# Substitutions in a nanobody directed at bacterial ATP synthase subunit delta

Target, bacterial ATP synthase subunit delta: MSTLRASNRYAKALLDLARERQALDVIKSNCDSLLSVLKESRDFRVFLKSPVIKPEQKLKTLENVFAAQLDPLMNLFLSLLVKHGREAHLEDVLEKYTSLYLAEKKVVRARVASASILNPEQVNQLLDLLKSPETSDVQLEQVVDENLIGGFVLRVEDRQIDASVSSALSKLEREFDKNLYIADF

Starting nanobody, numbered sequentially along the chain: QVQLVETGGGLVQPGGSLRLSCTASGYILDIFTMNWVRQAPGKGLEWLSGILGLAGNIYYVDSVKGRFTISRDNAKNTLYLQMNSLQPDDTAVYFCARTETPRDIGDKRTYWGQGTQVTVSS

Co-folded model of the target and the binder:
């Protein structure tokens, strides 16, 4: 209980830090690399669990091997685990991060600001654009900004928008402008 | 795919020296236990030396202690074997190998290089 609870807390802290730095995907890639090493290298597993290797030496060795291979946030996180005596549980922490990451990606959060409230068809078009095979839910916050002349401003948190989505968003923005212009007329 | 490539072999006179290199691609060499192994003409495989992944503990067979030195360079992802005081009976094909534990070169999970020829003769 306490060991698993502590590993979950470290994984959540890493996820929160990665989110703040817009680095969820990079840290996920680093997790995959480290998990692969943990599976393939008995030496790594033994090294992490060793009670006789001093923390200072563990830190030096991890820096020598991984500093150039991992994002600075991930290297700092490994350092914290060693300093807190939790490096033996690295695999559990990385697996929990992966679980939290996948849950994060299945829910897409977005905010749309528009001059007037969007009708159901416009909302559905935005939702359809944000849906993907990796998405289980889209949470769209609508904000009316009377200072907007027309169109909308869409902000999608921690998600890379590909060219096809950008093109479709531009088309919808032009469509909203035409509607607002026509209605004022 | 994991690949190991040995270089540095050649012809050398008795008493001479050579440094063999083994460059890895597809993984970080320092993380894994690495070994040097040789096969003399018409003979079986002879394990010579190994270095533990990460911890770096080093092992030698008695016949090469004091003459051969294993080392590695993380920046170049390369394993080395410095061979001094070479004698004709050191003539062999030299291989680097990645193993689970030192010296365990018969395991199915062992990865081998293609080998480099070392010939010691007048």
């Amino acid at each position: 209980m306490s060991t698993l609870r502590a590993s979950n807390r470290y994984a959540k802290a890493l996820l929160d830090l990665a989110r703040e730095r817009q680095a969820l995907d990079v840290i996920k890639s680093n997790c995959d690399s480290l998990l692969s090493v943990l599976k393939e290298s008995r030496d790594f597993r033994v090294f992490l669990k060793s009670p006789v290797i001093k923390p200072e030496q563990k830190l030096k060795t991890l820096e020598n091997v991984f500093a150039a291979q991992l994002d600075p946030l991930m290297n700092l996180f490994l350092s914290l685990l060693v300093k807190h005596g939790r490096e033996a549980h690295l695999e559990d922490v990385l697996e929990k991060y992966t679980s939290l990451y996948l849950a994060e990606k299945k829910v897409v959060r977005a905010r749309v600001a528009s001059a007037s409230i969007l009708n159901p068809e416009q909302v559905n078009q935005l939702l359809d654009l944000l849906k993907s095979p990796e998405t289980s839910d889209v949470q769209l916050e609508q904000v009316v900004d009377e200072n907007l002349i027309g169109g909308f401003v869409l902000r999608v948190e921690d998600r890379q928008i590909d060219a096809s989505v950008s093109s479709a968003l531009s088309k919808l923005e032009r469509e909203f402008d035409k509607n607002l212009y026509i209605a004022d007329f | 795919q994991v690949q190991l490539v040995e270089t540095g072999g050649g012809l050398v006179q008795p008493g001479g020296s050579l440094r063999l290199s083994c460059t890895a691609s597809g993984y970080i060499l320092d993380i894994f236990t690495m070994n040097w192994v040789r096969q003399a003409p018409g003979k079986g495989l002879e394990w010579l030396s190994g270095i533990l992944g990460l911890a770096g503990n080093i092992y030698y067979v008695d016949s090469v202690k004091g003459r051969f030195t294993i080392s590695r360079d993380n920046a170049k992802n390369t394993l080395y074997l410095q061979m001094n005081s070479l004698q004709p009976d050191d003539t062999a094909v030299y291989f680097c190998a990645r193993t689970e534990t030192p010296r365990d070169i018969g395991d199915k999970r062992t990865y081998w290089g293609q080998g480099t020829q070392v010939t010691v003769s007048s």

All complex structures and effects on binding described here are computational predictions, not measurements.

## Design 1: leucine in place of Ile31, glutamine in place of Glu100

Grafting both substitutions onto the starting nanobody greatly improves its predicted grip on the target. In CDR1, Leu31 rests against the target's Val37, Val65 and Phe66 and hydrogen-bonds through its backbone to Ser41, just as isoleucine does. In CDR3, Gln100 still only grazes target Glu40 and Arg42, and now also Asp43. Removing a negative charge near these acidic residues may help, as may leucine's shape, but the nearly unchanged contacts do not settle the cause. This design becomes the parent sequence.

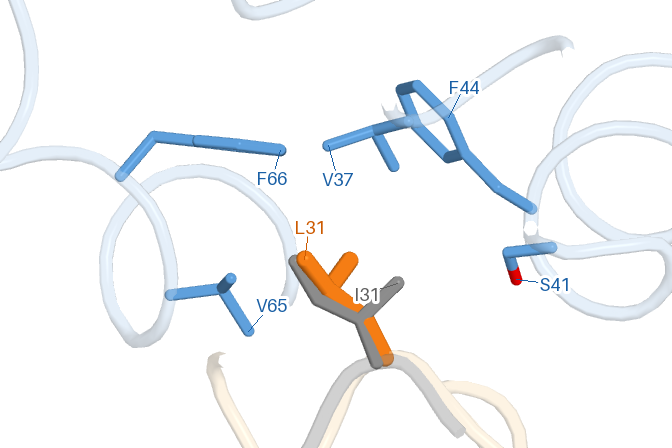
Leucine (new, orange) in place of Ile31 (old, gray), with target Val37, Ser41, Phe44, Val65 and Phe66 in blue. The close-ups each come from a single predicted structure, whose polar contacts are dashed; the text follows the consensus of the predictions, so the two can differ.

## Design 2: tyrosine in place of Leu54

Once tyrosine occupies this CDR2 position, the nanobody is predicted to bind far more loosely. Leu54 sits against a largely hydrophobic patch formed by the target's Phe44, Phe47, Thr61 and Val65. The variant yields no reliable complex, so its contacts are unknown, but a long ring with a polar tip may not fit there. Leu54 is retained.

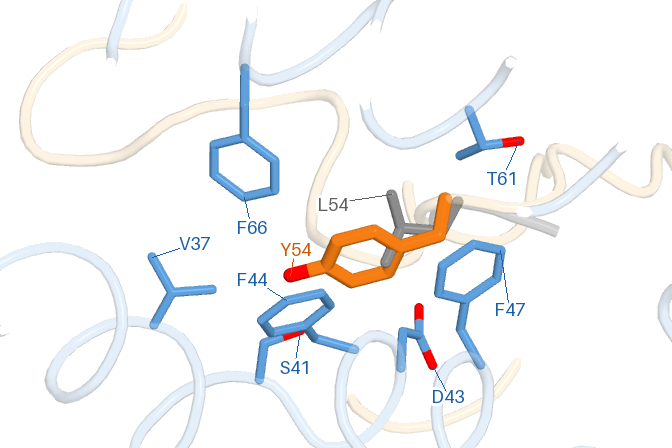
Tyrosine in place of Leu54, with target residues including Phe44, Phe47 and Thr61.

## Design 3: valine in place of Thr101

With valine introduced in CDR3, the predicted affinity holds about steady. Threonine and valine are similar in shape, and each lies against target Arg42, which suggests that the threonine hydroxyl contributes little. The parent sequence keeps Thr101.

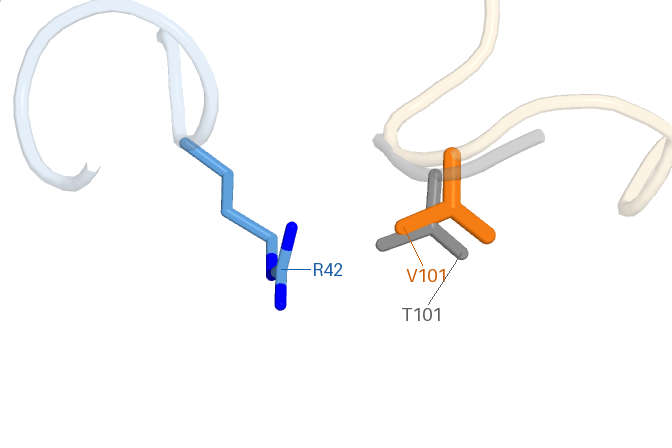
Valine in place of Thr101, with target Arg42.

## Design 4: isoleucine in place of both Phe32 and Leu54

The prediction for this pair is strongly affinity-reducing. In the parent sequence, Phe32 of CDR1 covers target Glu40 and Ser41, while Leu54 occupies the hydrophobic patch. The variant cannot be placed on the target with confidence. Isoleucine branches close to the backbone and may have the wrong shape for either site, although the effects cannot be separated. Neither substitution is kept.

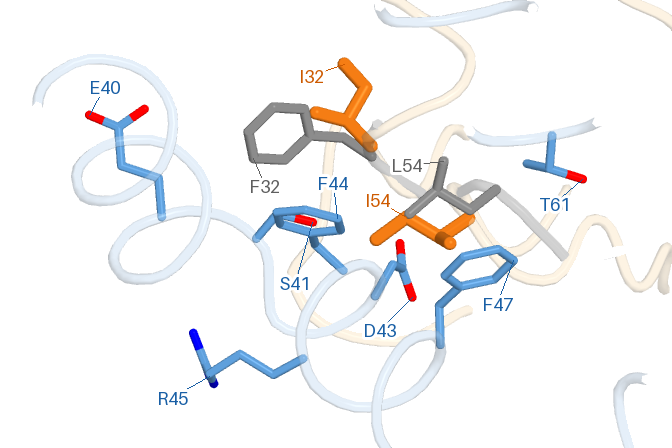
Isoleucine in place of Phe32 and Leu54, overlaid on the parent pose, with target residues including Glu40, Ser41, Phe44 and Phe47.

## Design 5: glycine in place of Leu31, alanine in place of Gly53

Grafting these substitutions onto the parent sequence loosens its modelled grip. Gly31 keeps the backbone hydrogen bond to target Ser41 but has no side chain to offer Val37, Val65 and Phe66, which instead meet the nanobody's Ile28 and Asp30. In CDR2, Ala53 touches target Asp43 without glycine's backbone hydrogen bond. The nanobody's Thr33 also loses its hydrogen bonds to that aspartate, and Leu54 parts from target Thr61. Both nonpolar and polar losses plausibly contribute, and the pair is dropped.

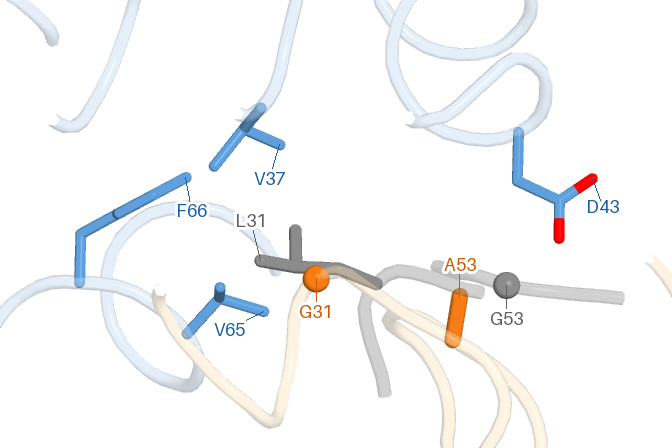
Glycine in place of Leu31 and alanine in place of Gly53, with target Val37, Asp43, Val65 and Phe66.

## Design 6: valine in place of Ile28

Once valine takes this CDR1 position, the nanobody is expected to bind much as before. The shorter side chain still reaches target Gln69, so isoleucine's extra carbon appears dispensable. The parent sequence keeps Ile28.

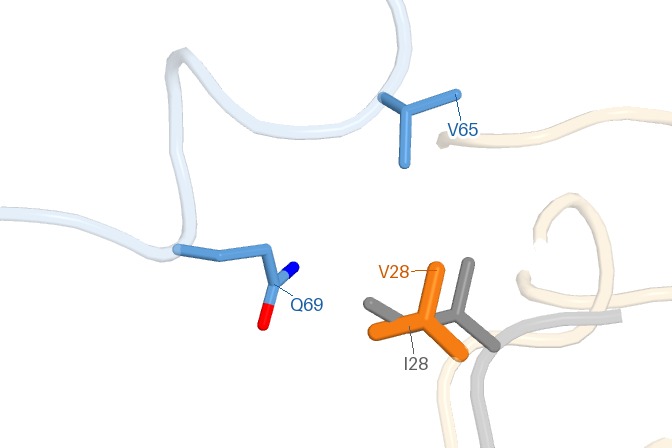
Valine in place of Ile28, with target Val65 and Gln69.

## Design 7: lysine in place of Leu52, histidine in place of Gln100

With both substitutions introduced, the computed affinity falls. Leu52 in CDR2 only brushes target Asp43, whereas Lys52 brings a positive charge close to target Arg42. His100 lies against that same arginine, which glutamine scarcely reaches. Repulsion at this particular spot is a possible cause, but the histidine could also be responsible. Neither is carried forward.

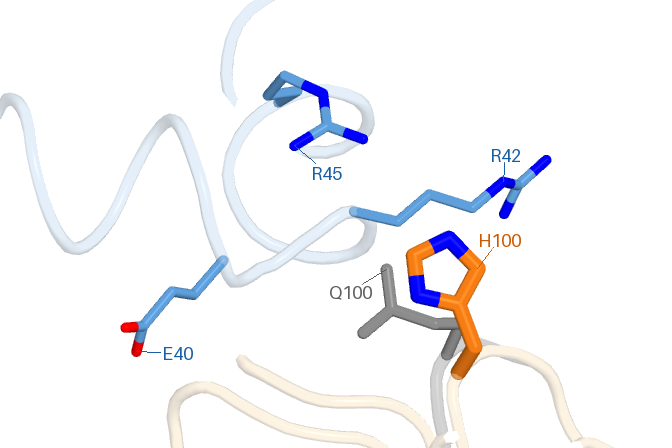
Histidine in place of Gln100, with target Glu40, Arg42 and Arg45.

## Design 8: tyrosine in place of Phe32, aspartate in place of Thr33

This CDR1 pair is predicted to be strongly affinity-reducing. In the parent sequence, Thr33 hydrogen-bonds to target Asp43 through both backbone and side chain, and Phe32 lies over target Glu40 and Ser41. No dependable pose emerges for the variant. Asp33 would probably set one carboxylate against another, though a cost from the tyrosine hydroxyl cannot be excluded. The parent sequence is unchanged.

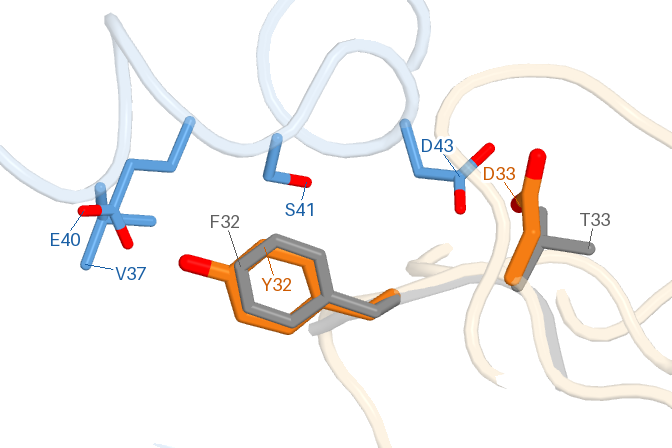
Tyrosine in place of Phe32 and aspartate in place of Thr33, overlaid on the parent pose, with target Val37, Glu40, Ser41 and Asp43.

## Design 9: glycine in place of Asp30, lysine in place of Thr33

Grafting this pair onto the parent sequence greatly loosens its predicted grip. Gly30, like aspartate, makes only glancing contact. Lys33 exchanges threonine's hydrogen bonds for a salt bridge to target Asp43. Meanwhile, the nanobody's Gly53 loses its bond to that aspartate and Thr101 leaves target Arg42, although Leu31 and Leu54 gain contact with target Phe44 and Asp43, respectively. Opposite charge seems a poor replacement for the compact hydrogen-bond network, but glycine's flexibility may also matter. Both substitutions are discarded.

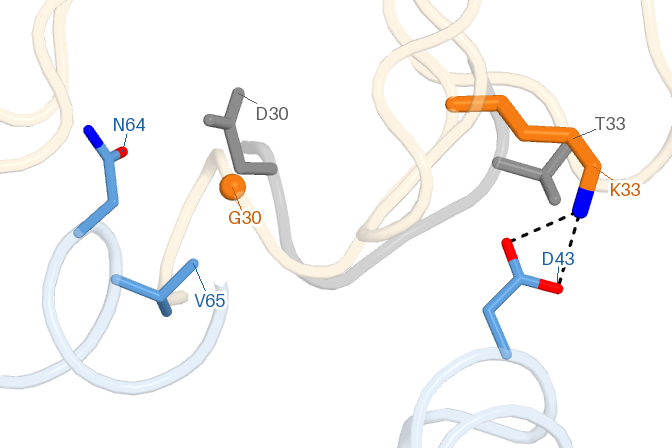
Glycine in place of Asp30 and lysine in place of Thr33, with target Asp43, Asn64 and Val65.

## Design 10: glutamine in place of Asp30

Once glutamine is installed in CDR1, the nanobody is predicted to bind more tightly. Aspartate hardly reaches target Asn64 and Val65, whereas Gln30 hydrogen-bonds to the former and rests against the latter. The longer, neutral side chain apparently spans the gap to this helix. Elsewhere in the nanobody, Gln100 gains a hydrogen bond to the backbone of target Glu40, and framework Asn74 loses its bond to the backbone of target Asn64. This design becomes the parent sequence.

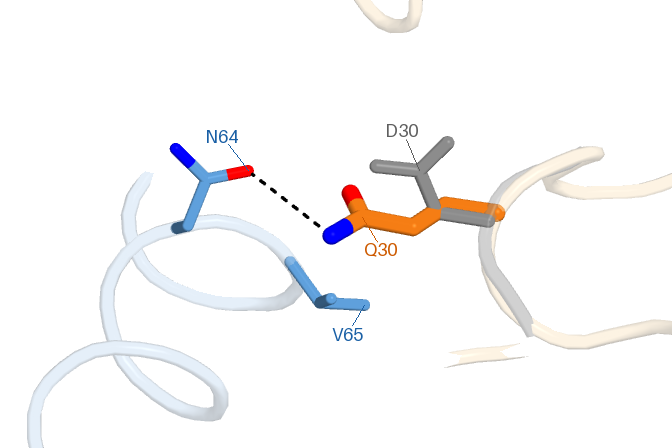
Glutamine in place of Asp30, with target Asn64 and Val65.

## Design 11: isoleucine in place of Gln30, histidine in place of Thr101

With these substitutions introduced, the modelled affinity falls sharply. Ile30 still touches target Val65, but its side chain cannot hydrogen-bond to Asn64, whose backbone again pairs with the nanobody's Asn74. His101 contacts target Arg42, as threonine does. Losing the glutamine amide may contribute, but the contacts do not explain so large a drop. The parent sequence stands.

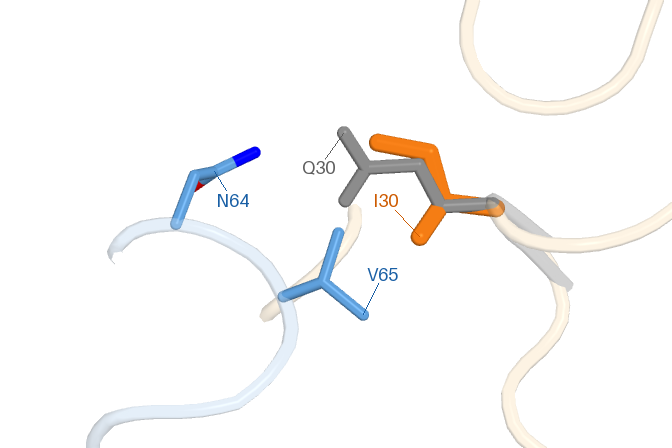
Isoleucine in place of Gln30, with target Asn64 and Val65.

## Design 12: valine in place of both Thr33 and Thr101

The computed effect of this pair is strongly affinity-reducing. Val33 lacks the hydroxyl that threonine offers target Asp43 and makes no persistent target contact. The backbone hydrogen bond from CDR2 to that aspartate also shifts from Gly53 to Leu54. Val101 stays against target Arg42 and is roughly neutral alone in design 3, so position 33 is the likely source of the loss. Neither valine is kept.

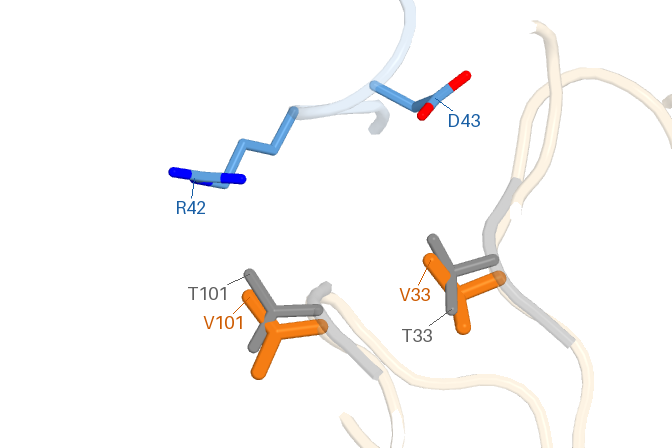
Valine in place of Thr33 and Thr101, with target Arg42 and Asp43.

## Design 13: tyrosine in place of Leu54, with Gln30 present

Grafting tyrosine onto the updated parent sequence greatly weakens its predicted grip. Here Leu54 nestles against target Phe44, Phe47 and Thr61, while the variant, as in design 2, has no trustworthy pose. The same result in both backgrounds supports the inference that tyrosine is too bulky or too polar for this site. Leu54 stays.

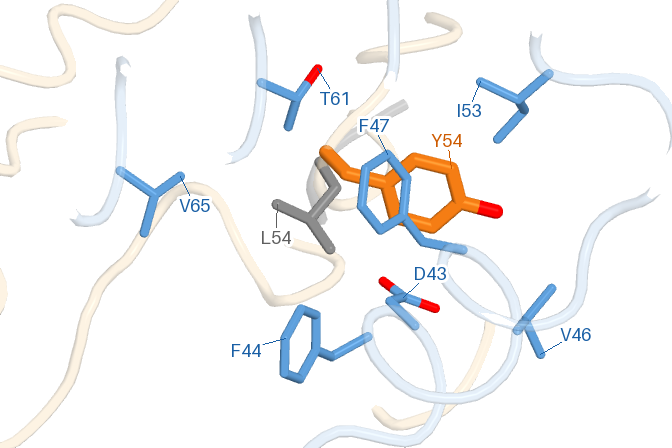
Tyrosine in place of Leu54, with target residues including Asp43, Phe44, Phe47 and Thr61.

## Design 14: leucine in place of Ile28

Once leucine is substituted, the nanobody is predicted to bind about as well as before. Ile28 touches target Val65 and Gln69 in this parent sequence, whereas Leu28 reaches only Gln69. Together with design 6, this suggests that the exact aliphatic shape matters little here. Ile28 is retained.

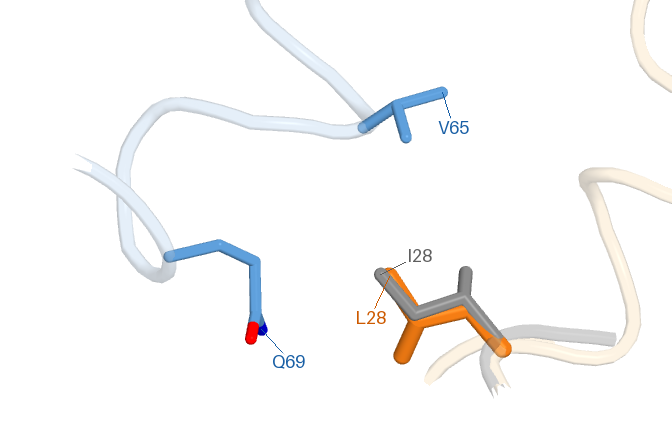
Leucine in place of Ile28, with target Val65 and Gln69.

## Design 15: arginine in place of Gly53, phenylalanine in place of Leu54

With this CDR2 pair introduced, the expected affinity falls steeply. In the parent sequence, the Gly53 backbone bonds to target Asp43 and Leu54 meets target Phe44, Phe47 and Thr61. The variant's placement is too uncertain to assign contacts. Enlarging adjacent residues may crowd a loop that approaches the target closely, but neither can be blamed alone. Both are set aside.

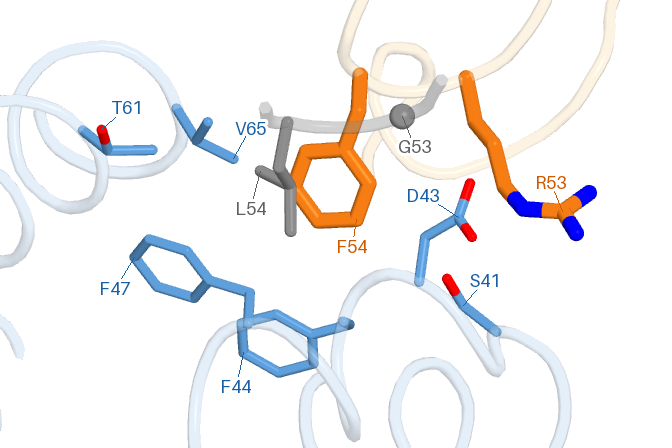
Arginine in place of Gly53 and phenylalanine in place of Leu54, with target residues including Asp43, Phe44, Phe47 and Thr61.

## Design 16: isoleucine in place of Ala55, arginine in place of Thr101

The prediction for this pair is affinity-enhancing. Ala55 in CDR2 has no lasting target contact, whereas Ile55 reaches the target's Phe47, Ile53 and Gln57, and neighbouring Leu54 gains contact with target Asp43. Arg101 lies against target Arg42 as threonine does, despite their like charges. The added nonpolar contact is a plausible source of the gain, although neither substitution is tested alone. This design becomes the parent sequence.

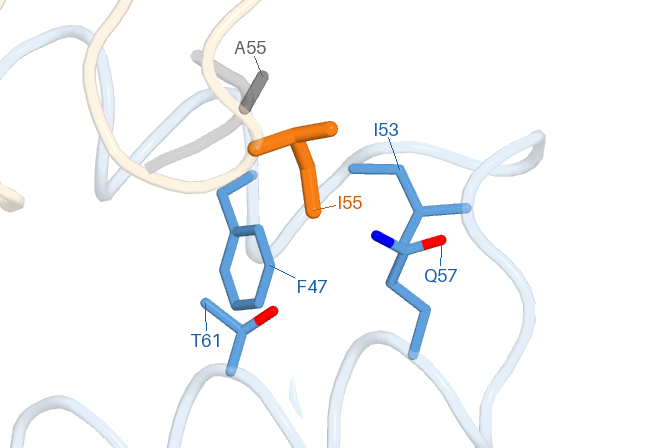
Isoleucine in place of Ala55, with target Phe47, Ile53, Gln57 and Thr61.

## Design 17: asparagine in place of Phe32, threonine in place of Leu54

Grafting both onto the parent sequence loosens its computed grip by a wide margin. Phe32 otherwise covers target Glu40 and Ser41, and Leu54 contacts target Asp43, Phe44, Phe47 and Thr61. The variant settles into no convincing complex. Smaller, more polar side chains probably bury too little surface at one or both sites. Neither is adopted.

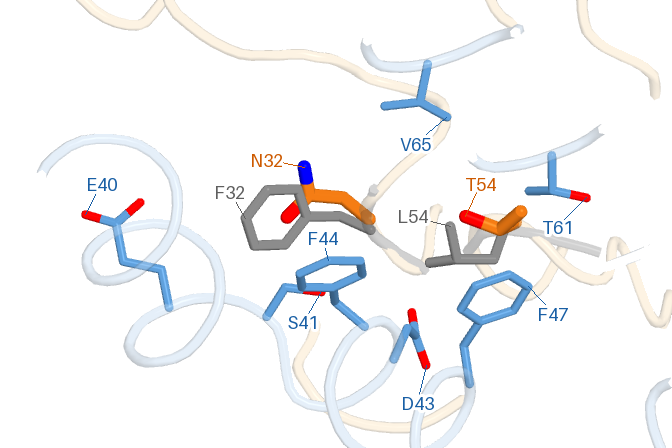
Asparagine in place of Phe32 and threonine in place of Leu54, overlaid on the parent pose, with target residues including Glu40, Ser41, Phe44 and Phe47.

## Final sequence and target preferences

Design 16 is the best overall and is predicted to bind far more tightly than the starting nanobody. It carries the new residues Gln30, Leu31, Ile55, Gln100 and Arg101.

Final nanobody: QVQLVETGGGLVQPGGSLRLSCTASGYILQLFTMNWVRQAPGKGLEWLSGILGLIGNIYYVDSVKGRFTISRDNAKNTLYLQMNSLQPDDTAVYFCARTQRPRDIGDKRTYWGQGTQVTVSS

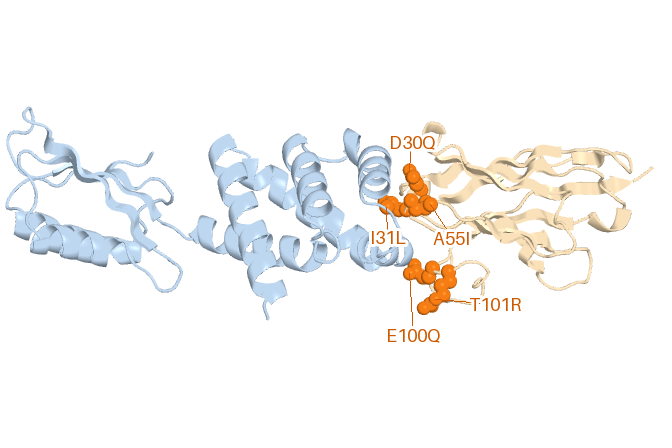
The final complex, with the target in pale blue, the nanobody in pale orange and side chains that differ from the start as orange spheres.

The predictions favor aliphatic side chains from CDR1 and CDR2 against the target's hydrophobic, mostly helical surface. Leu31 meets target Val37, Phe44 and Val65, Leu54 meets target Phe44, Phe47 and Thr61, and Ile55 extends the contact to target Ile53. Beside these, the predictions favor threonine at position 33 and glycine at 53, which hydrogen-bond to target Asp43, and phenylalanine at 32 over target Glu40 and Ser41.

Neutral glutamine is preferred to aspartate at nanobody position 30, where the final complex retains the contact with target Val65 but not the hydrogen bond to Asn64. Gln100, bonded to the backbone of target Glu40, and Arg101, beside target Arg42, belong to favorable pairs, but their individual value is unresolved. Nanobody position 28 accepts isoleucine, valine or leucine.

The predictions argue most directly against tyrosine at nanobody position 54. On the evidence of paired substitutions, they also disfavor other replacements for Leu54, charged or purely nonpolar residues at 33, removing the side chain at 31, enlarging Gly53 and replacing Phe32.